Engineer: A tyrosine ringed by lysines stands out on one helix of the target, the CutA1 divalent ion tolerance protein from the unclassified Microgenomates group. The binder is a 94-residue miniprotein.

The target sequence is: MVYTTCEDENEAKKIGKYLLKKRLAGCINIYPQMHSMFWWPPKKNKLDQTDEAVLVIKTMDYQFTALERAILEVHSYESPEIIALPVLFSNEKYLEWIKGETSFVEEGKVETSKSK

The starting binder is: GETEQERLLRLARKKIEEQYKAYQYLKELAKRGIISTKEYKLRIIDVYLDAVDDFYAAGFSPEEISELAYTALNGTKEELDKLAEKYLEKHRKQ

Structure prediction before any mutation:
Amino acid sequence: MVYTTCEDENEAKKIGKYLLKKRLAGCINIYPQMHSMFWWPPKKNKLDQTDEAVLVIKTMDYQFTALERAILEVHSYESPEIIALPVLFSNEKYLEWIKGETSFVEEGKVETSKSK
Amino acid sequence: GETEQERLLRLARKKIEEQYKAYQYLKELAKRGIISTKEYKLRIIDVYLDAVDDFYAAGFSPEEISELAYTALNGTKEELDKLAEKYLEKHRKQ
Repeated sequence: MVYTTCEDENEAKKIGKYLLKKRLAGCINIYPQMHSMFWWPPKKNKLDQTDEAVLVIKTMDYQFTALERAILEVHSYESPEIIALPVLFSNEKYLEWIKGETSFVEEGKVETSKSK
Repeated sequence: GETEQERLLRLARKKIEEQYKAYQYLKELAKRGIISTKEYKLRIIDVYLDAVDDFYAAGFSPEEISELAYTALNGTKEELDKLAEKYLEKHRKQ
């Protein structure tokens, strides 16, 4: 699971669709508004804040390098956060769906005519 | 007459050329400061999406489509033409 933030919902939708069409993601979720609060500048007692959209990307771990590259190509921020979180457990059908959609290739030439 | 696969490949070839021209145009607009870096990056997505379904319809894989777009954006016309001929011929046997 990969987490990234976008300036707005339109950017999150465009990047999400881009990643799906590239087969770098099996599913995306968009949270159109998220509020960040944090200490800035570093080591000061000053709170800062901003509103953004969240793009959550469901994909396989081996896709991360290509996924990061694709996001960096088109993300409006110079240094966007792109954070991979390991999924410890998933129900089997969901996992197989994500794996299938991110590894989709032309079928039929390998092993389908011969059982073993 | 032209078979369906021949028609889909002809349309795909047209899309390869249109995508190349669109990317070169976007790069020129960005180089001249006519569009912002943000708008440039969003428009790169639009150019990709305008062609992707025609490539899938012609039987191209996601990796082939990504390679075509990368070469159209970052490579030479000659590199793109070689890559296009390779993939158009590969899928002609469909």

How do they meet?

Analyst: Every structure and binding effect here is a computed prediction, with nothing measured. That tyrosine is the target's Tyr18, flanked by Lys14, Lys17, Lys21 and Lys22. The binder lays its second helix across them, reaching the target's Glu7 at one end, while its third helix meets Lys22 and Arg23.

Engineer: In the binder's second helix, Asp46 forms a salt bridge with the target's Lys14. Is binding gained or reduced with D46Y?

Analyst: Reduced, and sharply, in the prediction. The mutant has no reliable placement on the target. Tyrosine removes the negative charge and adds a bulky ring, and either could upset the pairing with Lys14. The starting design remains the running best.

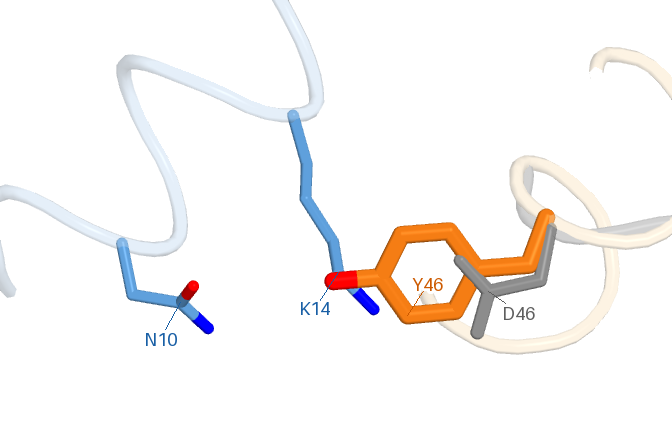
D46Y overlaid on the earlier pose near the target's Asn10 and Lys14, with the old side chain gray, the new one orange and target residues blue. The close-ups each come from a single predicted structure, whose polar contacts are dashed; only those that persist from model to model count as bonds in the text.

Engineer: The binder's Lys38 pairs with the target's Glu7 and rests against Ser76, while its Ser66, in the third helix, hydrogen-bonds to the target's Lys22. Would K38I+S66L be considered an affinity-maturing change?

Analyst: No, it erodes predicted affinity severely, leaving no trustworthy bound arrangement. Both mutations replace a polar partner with hydrocarbon, which cannot supply a salt bridge or hydrogen bond. I can't say which costs more.

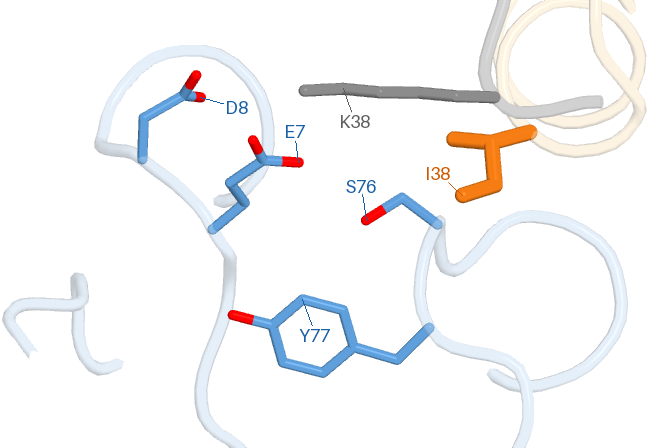
K38I overlaid on the earlier pose, beside the target's Glu7, Asp8, Ser76 and Tyr77.

Engineer: The binder's Lys41 lies against the target's Val74 and hydrogen-bonds to the His75 backbone. Its Tyr56 bonds to the backbone of the target's Lys21. Does K41A+Y56M weaken the interaction?

Analyst: Yes, the modelled interaction is much weaker, and the docking becomes uncertain. Alanine is too short to reach, and methionine lacks a hydroxyl. Losing two anchors to the target's backbone is a plausible cause, though their shares are unknown.

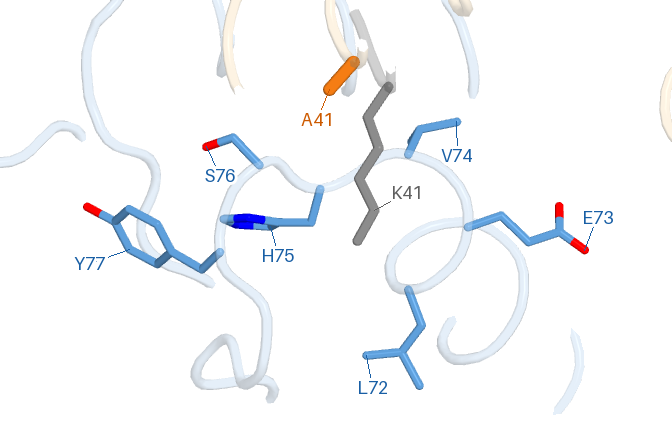
K41A beside the target's stretch from Leu72 to Tyr77, including Val74 and His75.

Engineer: Leu42, in the binder's second helix, touches the target's Glu11 and Lys14. Is binding gained or reduced with L42F?

Analyst: Gained, by the prediction. Phe42 touches the same two residues. Glutamate and lysine have hydrocarbon stems beneath their charged tips, and a broad ring probably covers those better than leucine does. This mutant becomes the running best.

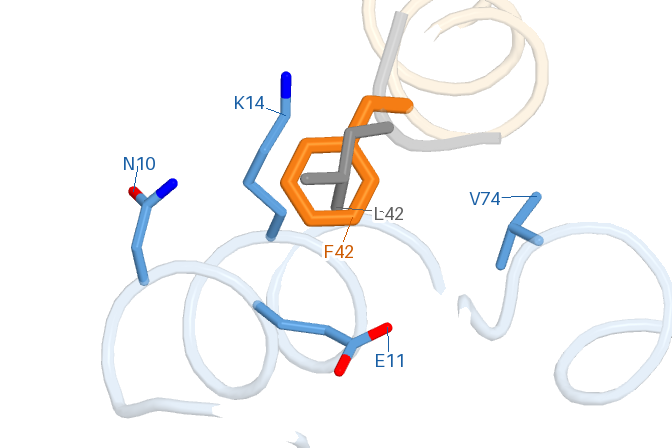
L42F among the target's Asn10, Glu11, Lys14 and Val74.

Engineer: Glu63, in the binder's third helix, has no lasting contact with the target. Would E63D count as affinity-maturing?

Analyst: No, computed affinity stays about flat. Asp63 finds no steady partner either, so shortening the side chain while keeping its charge seems to matter little. We keep Glu63.

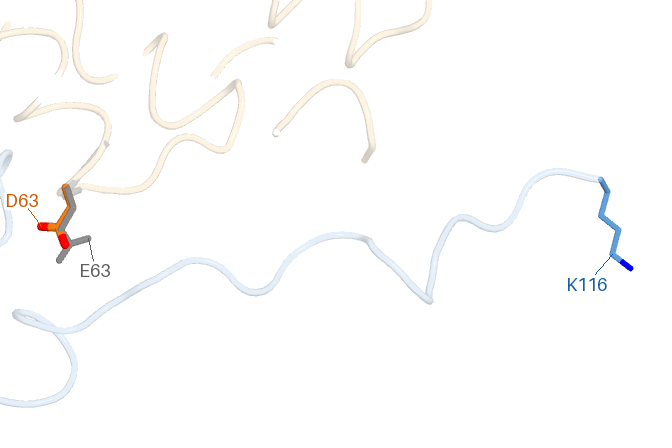
E63D shown with the target's Lys116.

Engineer: The binder's Tyr48 nestles against the target's Tyr18, Lys21 and Lys22, and its Ser66 bonds to that same Lys22. Does Y48R+S66L weaken the interaction?

Analyst: Yes, it is predicted to weaken it greatly, with no dependable binding mode. Arginine would bring positive charge among lysines, and leucine gives up the serine's hydrogen bond. S66L has now appeared in two heavy losses, but never alone, so it is only a suspect.

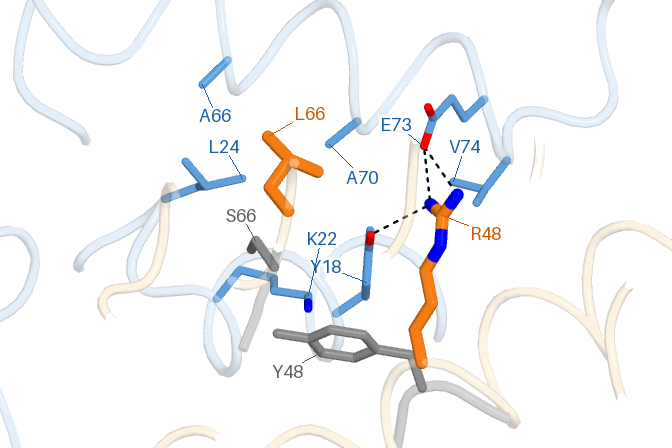
Y48R+S66L with nearby target residues, including Tyr18, Lys22, Leu24, Glu73 and Val74.

Engineer: The binder's Ile45 sits among the target's Lys14, Ile15, Tyr18 and Val74, and its Lys38 still contacts Glu7 and Ser76. What happens to binding with K38E+I45V?

Analyst: Predicted binding falls steeply, and the mutant cannot be positioned with confidence. Glu38 would face the like charge of Glu7, while valine is a carbon short of isoleucine and may leave a gap in that hydrophobic patch. Either could be responsible.

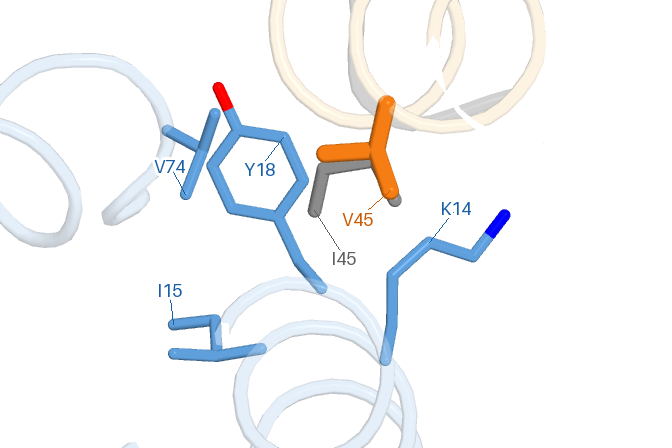
I45V amid the target's Lys14, Ile15, Tyr18 and Val74.

Engineer: Pro62, near the start of the binder's third helix, leans on the target's Arg23. Would P62V mature affinity?

Analyst: No, it erodes the computed affinity by a wide margin. Val62 still reaches Arg23 and also touches the target's Lys22, but the binder's Ser66 loses its hydrogen bond to that lysine. Valine may crowd Lys22, or proline's rigidity may be needed to set up the helix. An added contact can come at a neighbor's expense.

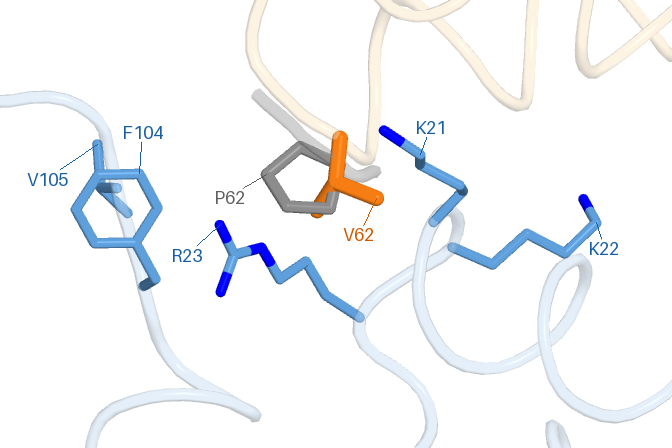
P62V near the target's Lys21, Lys22, Arg23, Phe104 and Val105.

Engineer: Back to the binder's Lys41, with its Val74 contact and His75 backbone bond, this time together with Ala58, which ends the second helix and has no steady target contact. Does K41L+A58L weaken the interaction?

Analyst: Yes, the predicted interaction weakens. Leu41 keeps Val74 but cannot make the hydrogen bond, and Leu58 finds no regular partner. The binder's Lys38 gains a salt bridge to the target's Asp8 while leaving Ser76, and its Glu67 pairs with the target's Arg69. Those gains evidently don't compensate. I suspect the lost backbone bond, though A58L could contribute.

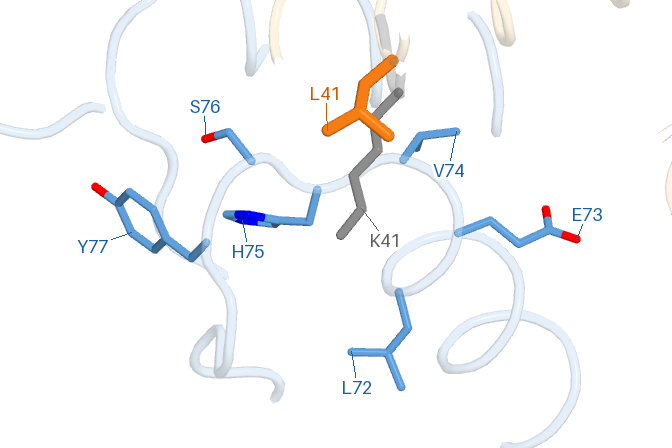
K41L alongside the target's Val74, His75 and their neighbors from Leu72 to Tyr77.

Engineer: The binder's Phe42 covers the target's Glu11 and Lys14, its Ala57 has no steady contact, and its Leu73, in the third helix, just grazes the target's Glu73. Is binding gained or reduced with F42L+A57L+L73E?

Analyst: Reduced, according to the prediction. Leu42 holds Glu11 but loses Lys14, and neither of the other new residues engages the target consistently. Undoing the earlier phenylalanine gain probably accounts for some of this. A glutamate near the target's Glu73 may also be repelled, but this mutant can't separate the effects.

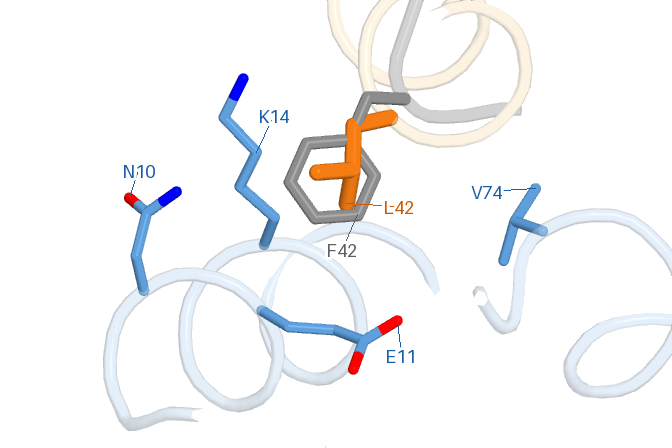
F42L next to the target's Asn10, Glu11, Lys14 and Val74.

Engineer: Val52, in the binder's second helix, rests on the target's Lys21. Would V52S be an affinity-maturing change?

Analyst: No, modelled affinity drops. Ser52 hardly reaches Lys21, and the binder shifts on the target, with its Lys38 picking up a salt bridge to the target's Asp8. A small polar side chain is probably a poor cover for the lysine's hydrocarbon stem.

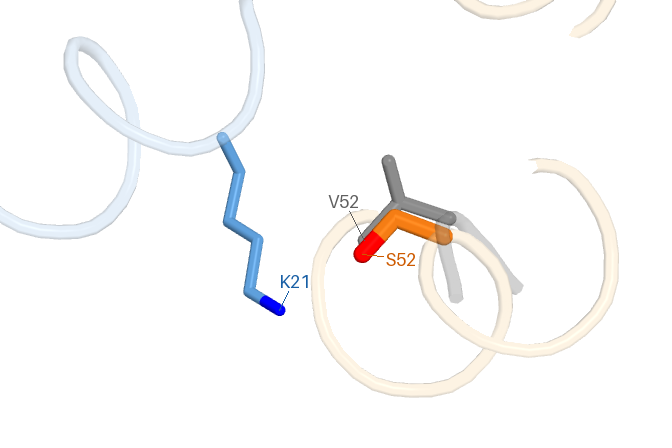
V52S opposite the target's Lys21.

Engineer: On the binder, Lys38 contacts the target's Glu7 and Ser76, Tyr48 contacts Tyr18, Lys21 and Lys22, and Glu63 has no steady partner. Does K38R+Y48F+E63Q weaken the interaction?

Analyst: No, the interaction is predicted to tighten. Arg38 bridges to both Glu7 and Asp8 while keeping Ser76. Phe48 retains the tyrosine's contacts, and Gln63 stays unengaged. Arginine's broad charged head suits two adjacent acids, which is an attractive explanation, but no mutation here is isolated. All three carry into the new running best.

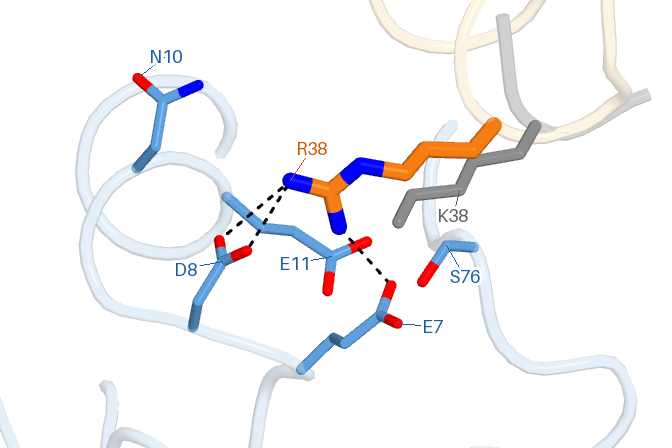
K38R with the target's Glu7, Asp8, Asn10, Glu11 and Ser76.

Engineer: Ser61, in the loop before the binder's third helix, touches the target's Val105. Is binding gained or reduced with S61T?

Analyst: Neither; predicted binding is about unchanged. Thr61 still touches Val105, and the binder's Lys41 adds a contact with the target's Glu73. The extra methyl appears to offer little, so the running best keeps serine.

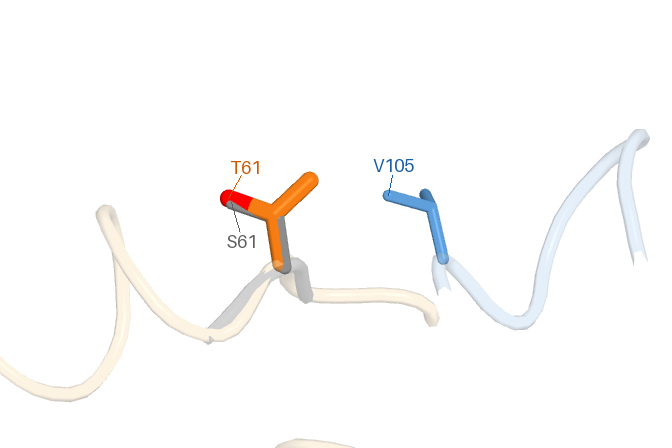
S61T beside the target's Val105.

Engineer: Take that same Ser61 against Val105, along with the binder's Leu73, which only brushes the target's Glu73. Would S61T+L73K mature affinity?

Analyst: Yes, it matures the predicted affinity. The binder's Lys73 forms a salt bridge with the target's Glu73, and the pose moves. Thr61 leaves Val105, while the binder's Pro62 and Gln63 settle against the target's Phe104, with Gln63 also hydrogen-bonding to its backbone. Since S61T alone is neutral, the lysine is the likely driver, although the two may cooperate. Both go into the running best.

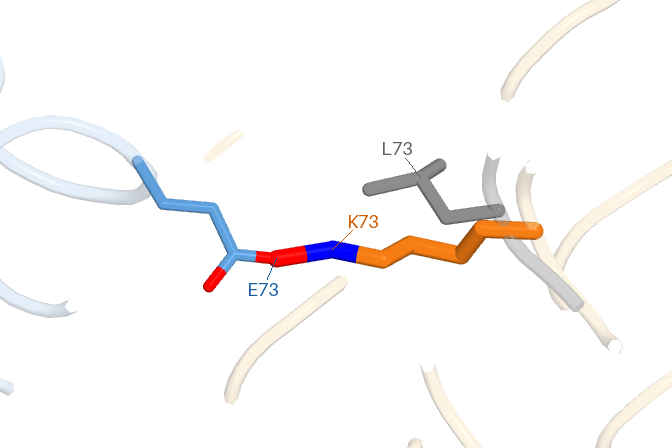
L73K facing the target's Glu73.

Engineer: The binder's Ile45 contacts the target's Lys14, Ile15, Tyr18 and Val74, and its Phe48 contacts Tyr18, Lys21 and Lys22. Does I45Y+F48S weaken the interaction?

Analyst: Yes, drastically in the prediction, and no convincing complex emerges. Tyrosine may be too large for the space isoleucine fills, while serine removes the ring beside Tyr18. With both changed, the blame can't be divided.

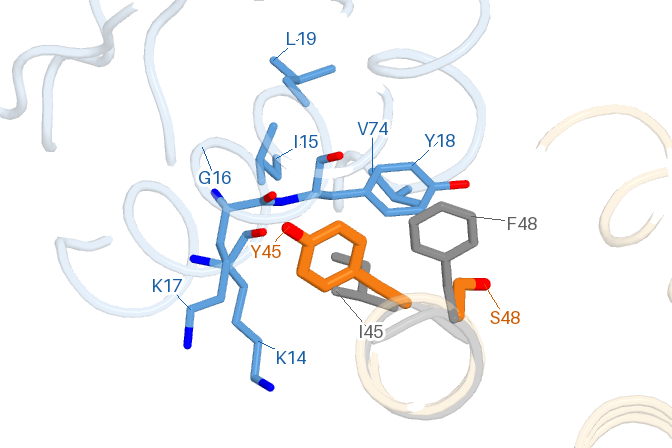
I45Y+F48S overlaid on the earlier pose, with the target's Lys14 through Leu19 and Val74.

Engineer: Now consider the binder's Phe48 alone, against the target's Tyr18, Lys21 and Lys22. Is binding gained or reduced with F48V?

Analyst: Heavily reduced, as modelled, and the binder's placement is again unresolved. Valine is hydrophobic but probably too short to span those residues. Tyrosine and phenylalanine both serve here, whereas every mutant without a ring fares far worse, suggesting a need for a large, flat side chain.

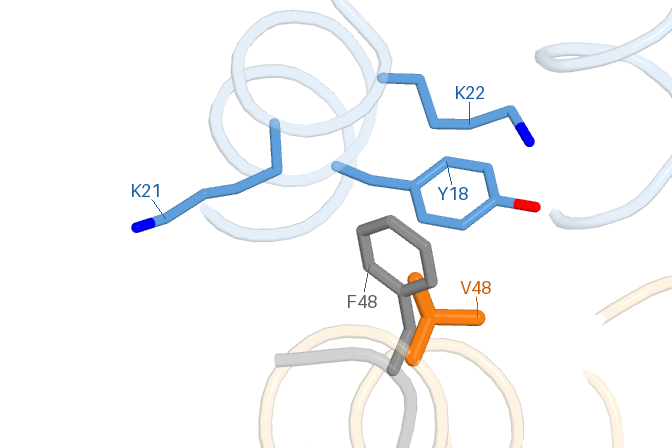
F48V against the target's Tyr18, Lys21 and Lys22.

Engineer: Which design comes out best overall?

Analyst: The one carrying K38R+L42F+Y48F+S61T+E63Q+L73K. Its predicted binding is far better than the starting design's, and its interface is modelled with confidence.

Its sequence is: GETEQERLLRLARKKIEEQYKAYQYLKELAKRGIISTREYKFRIIDVFLDAVDDFYAAGFTPQEISELAYTAKNGTKEELDKLAEKYLEKHRKQ

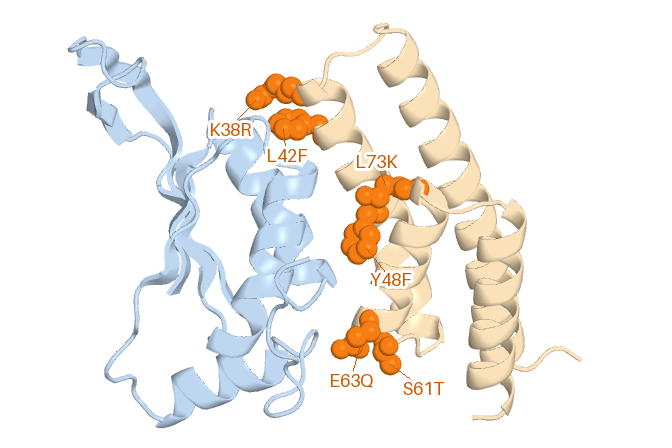
The whole final complex, with the target pale blue, the binder pale orange and side chains that differ from the start as orange spheres.

Engineer: So what does this target want from a binder?

Analyst: The predictions favor a hydrophobic strip bordered by matched charges. Along the binder's second helix, that means an aromatic ring at 48 beside the target's Tyr18, phenylalanine at 42 over Glu11 and Lys14, and valine at 52 on Lys21. Ile45 and Leu49 complete the strip, though neither is varied alone.

Around it, they favor the binder's Asp46 facing Lys14, arginine at 38 for Glu7 and Asp8, and lysine at 73 for the target's Glu73. Asp53 pairs with Lys21 throughout but is untested. The binder's Lys41, Tyr56 and Ser66 supply hydrogen bonds that appear worth preserving, on evidence mostly from combined mutations. Pro62 suits the Arg23 edge, where it joins Gln63 and Ser66 against the target's Phe104.

The predictions argue against shrinking the strip's side chains, replacing that proline with valine, trading polar anchors for hydrophobic residues, or setting like charges face to face.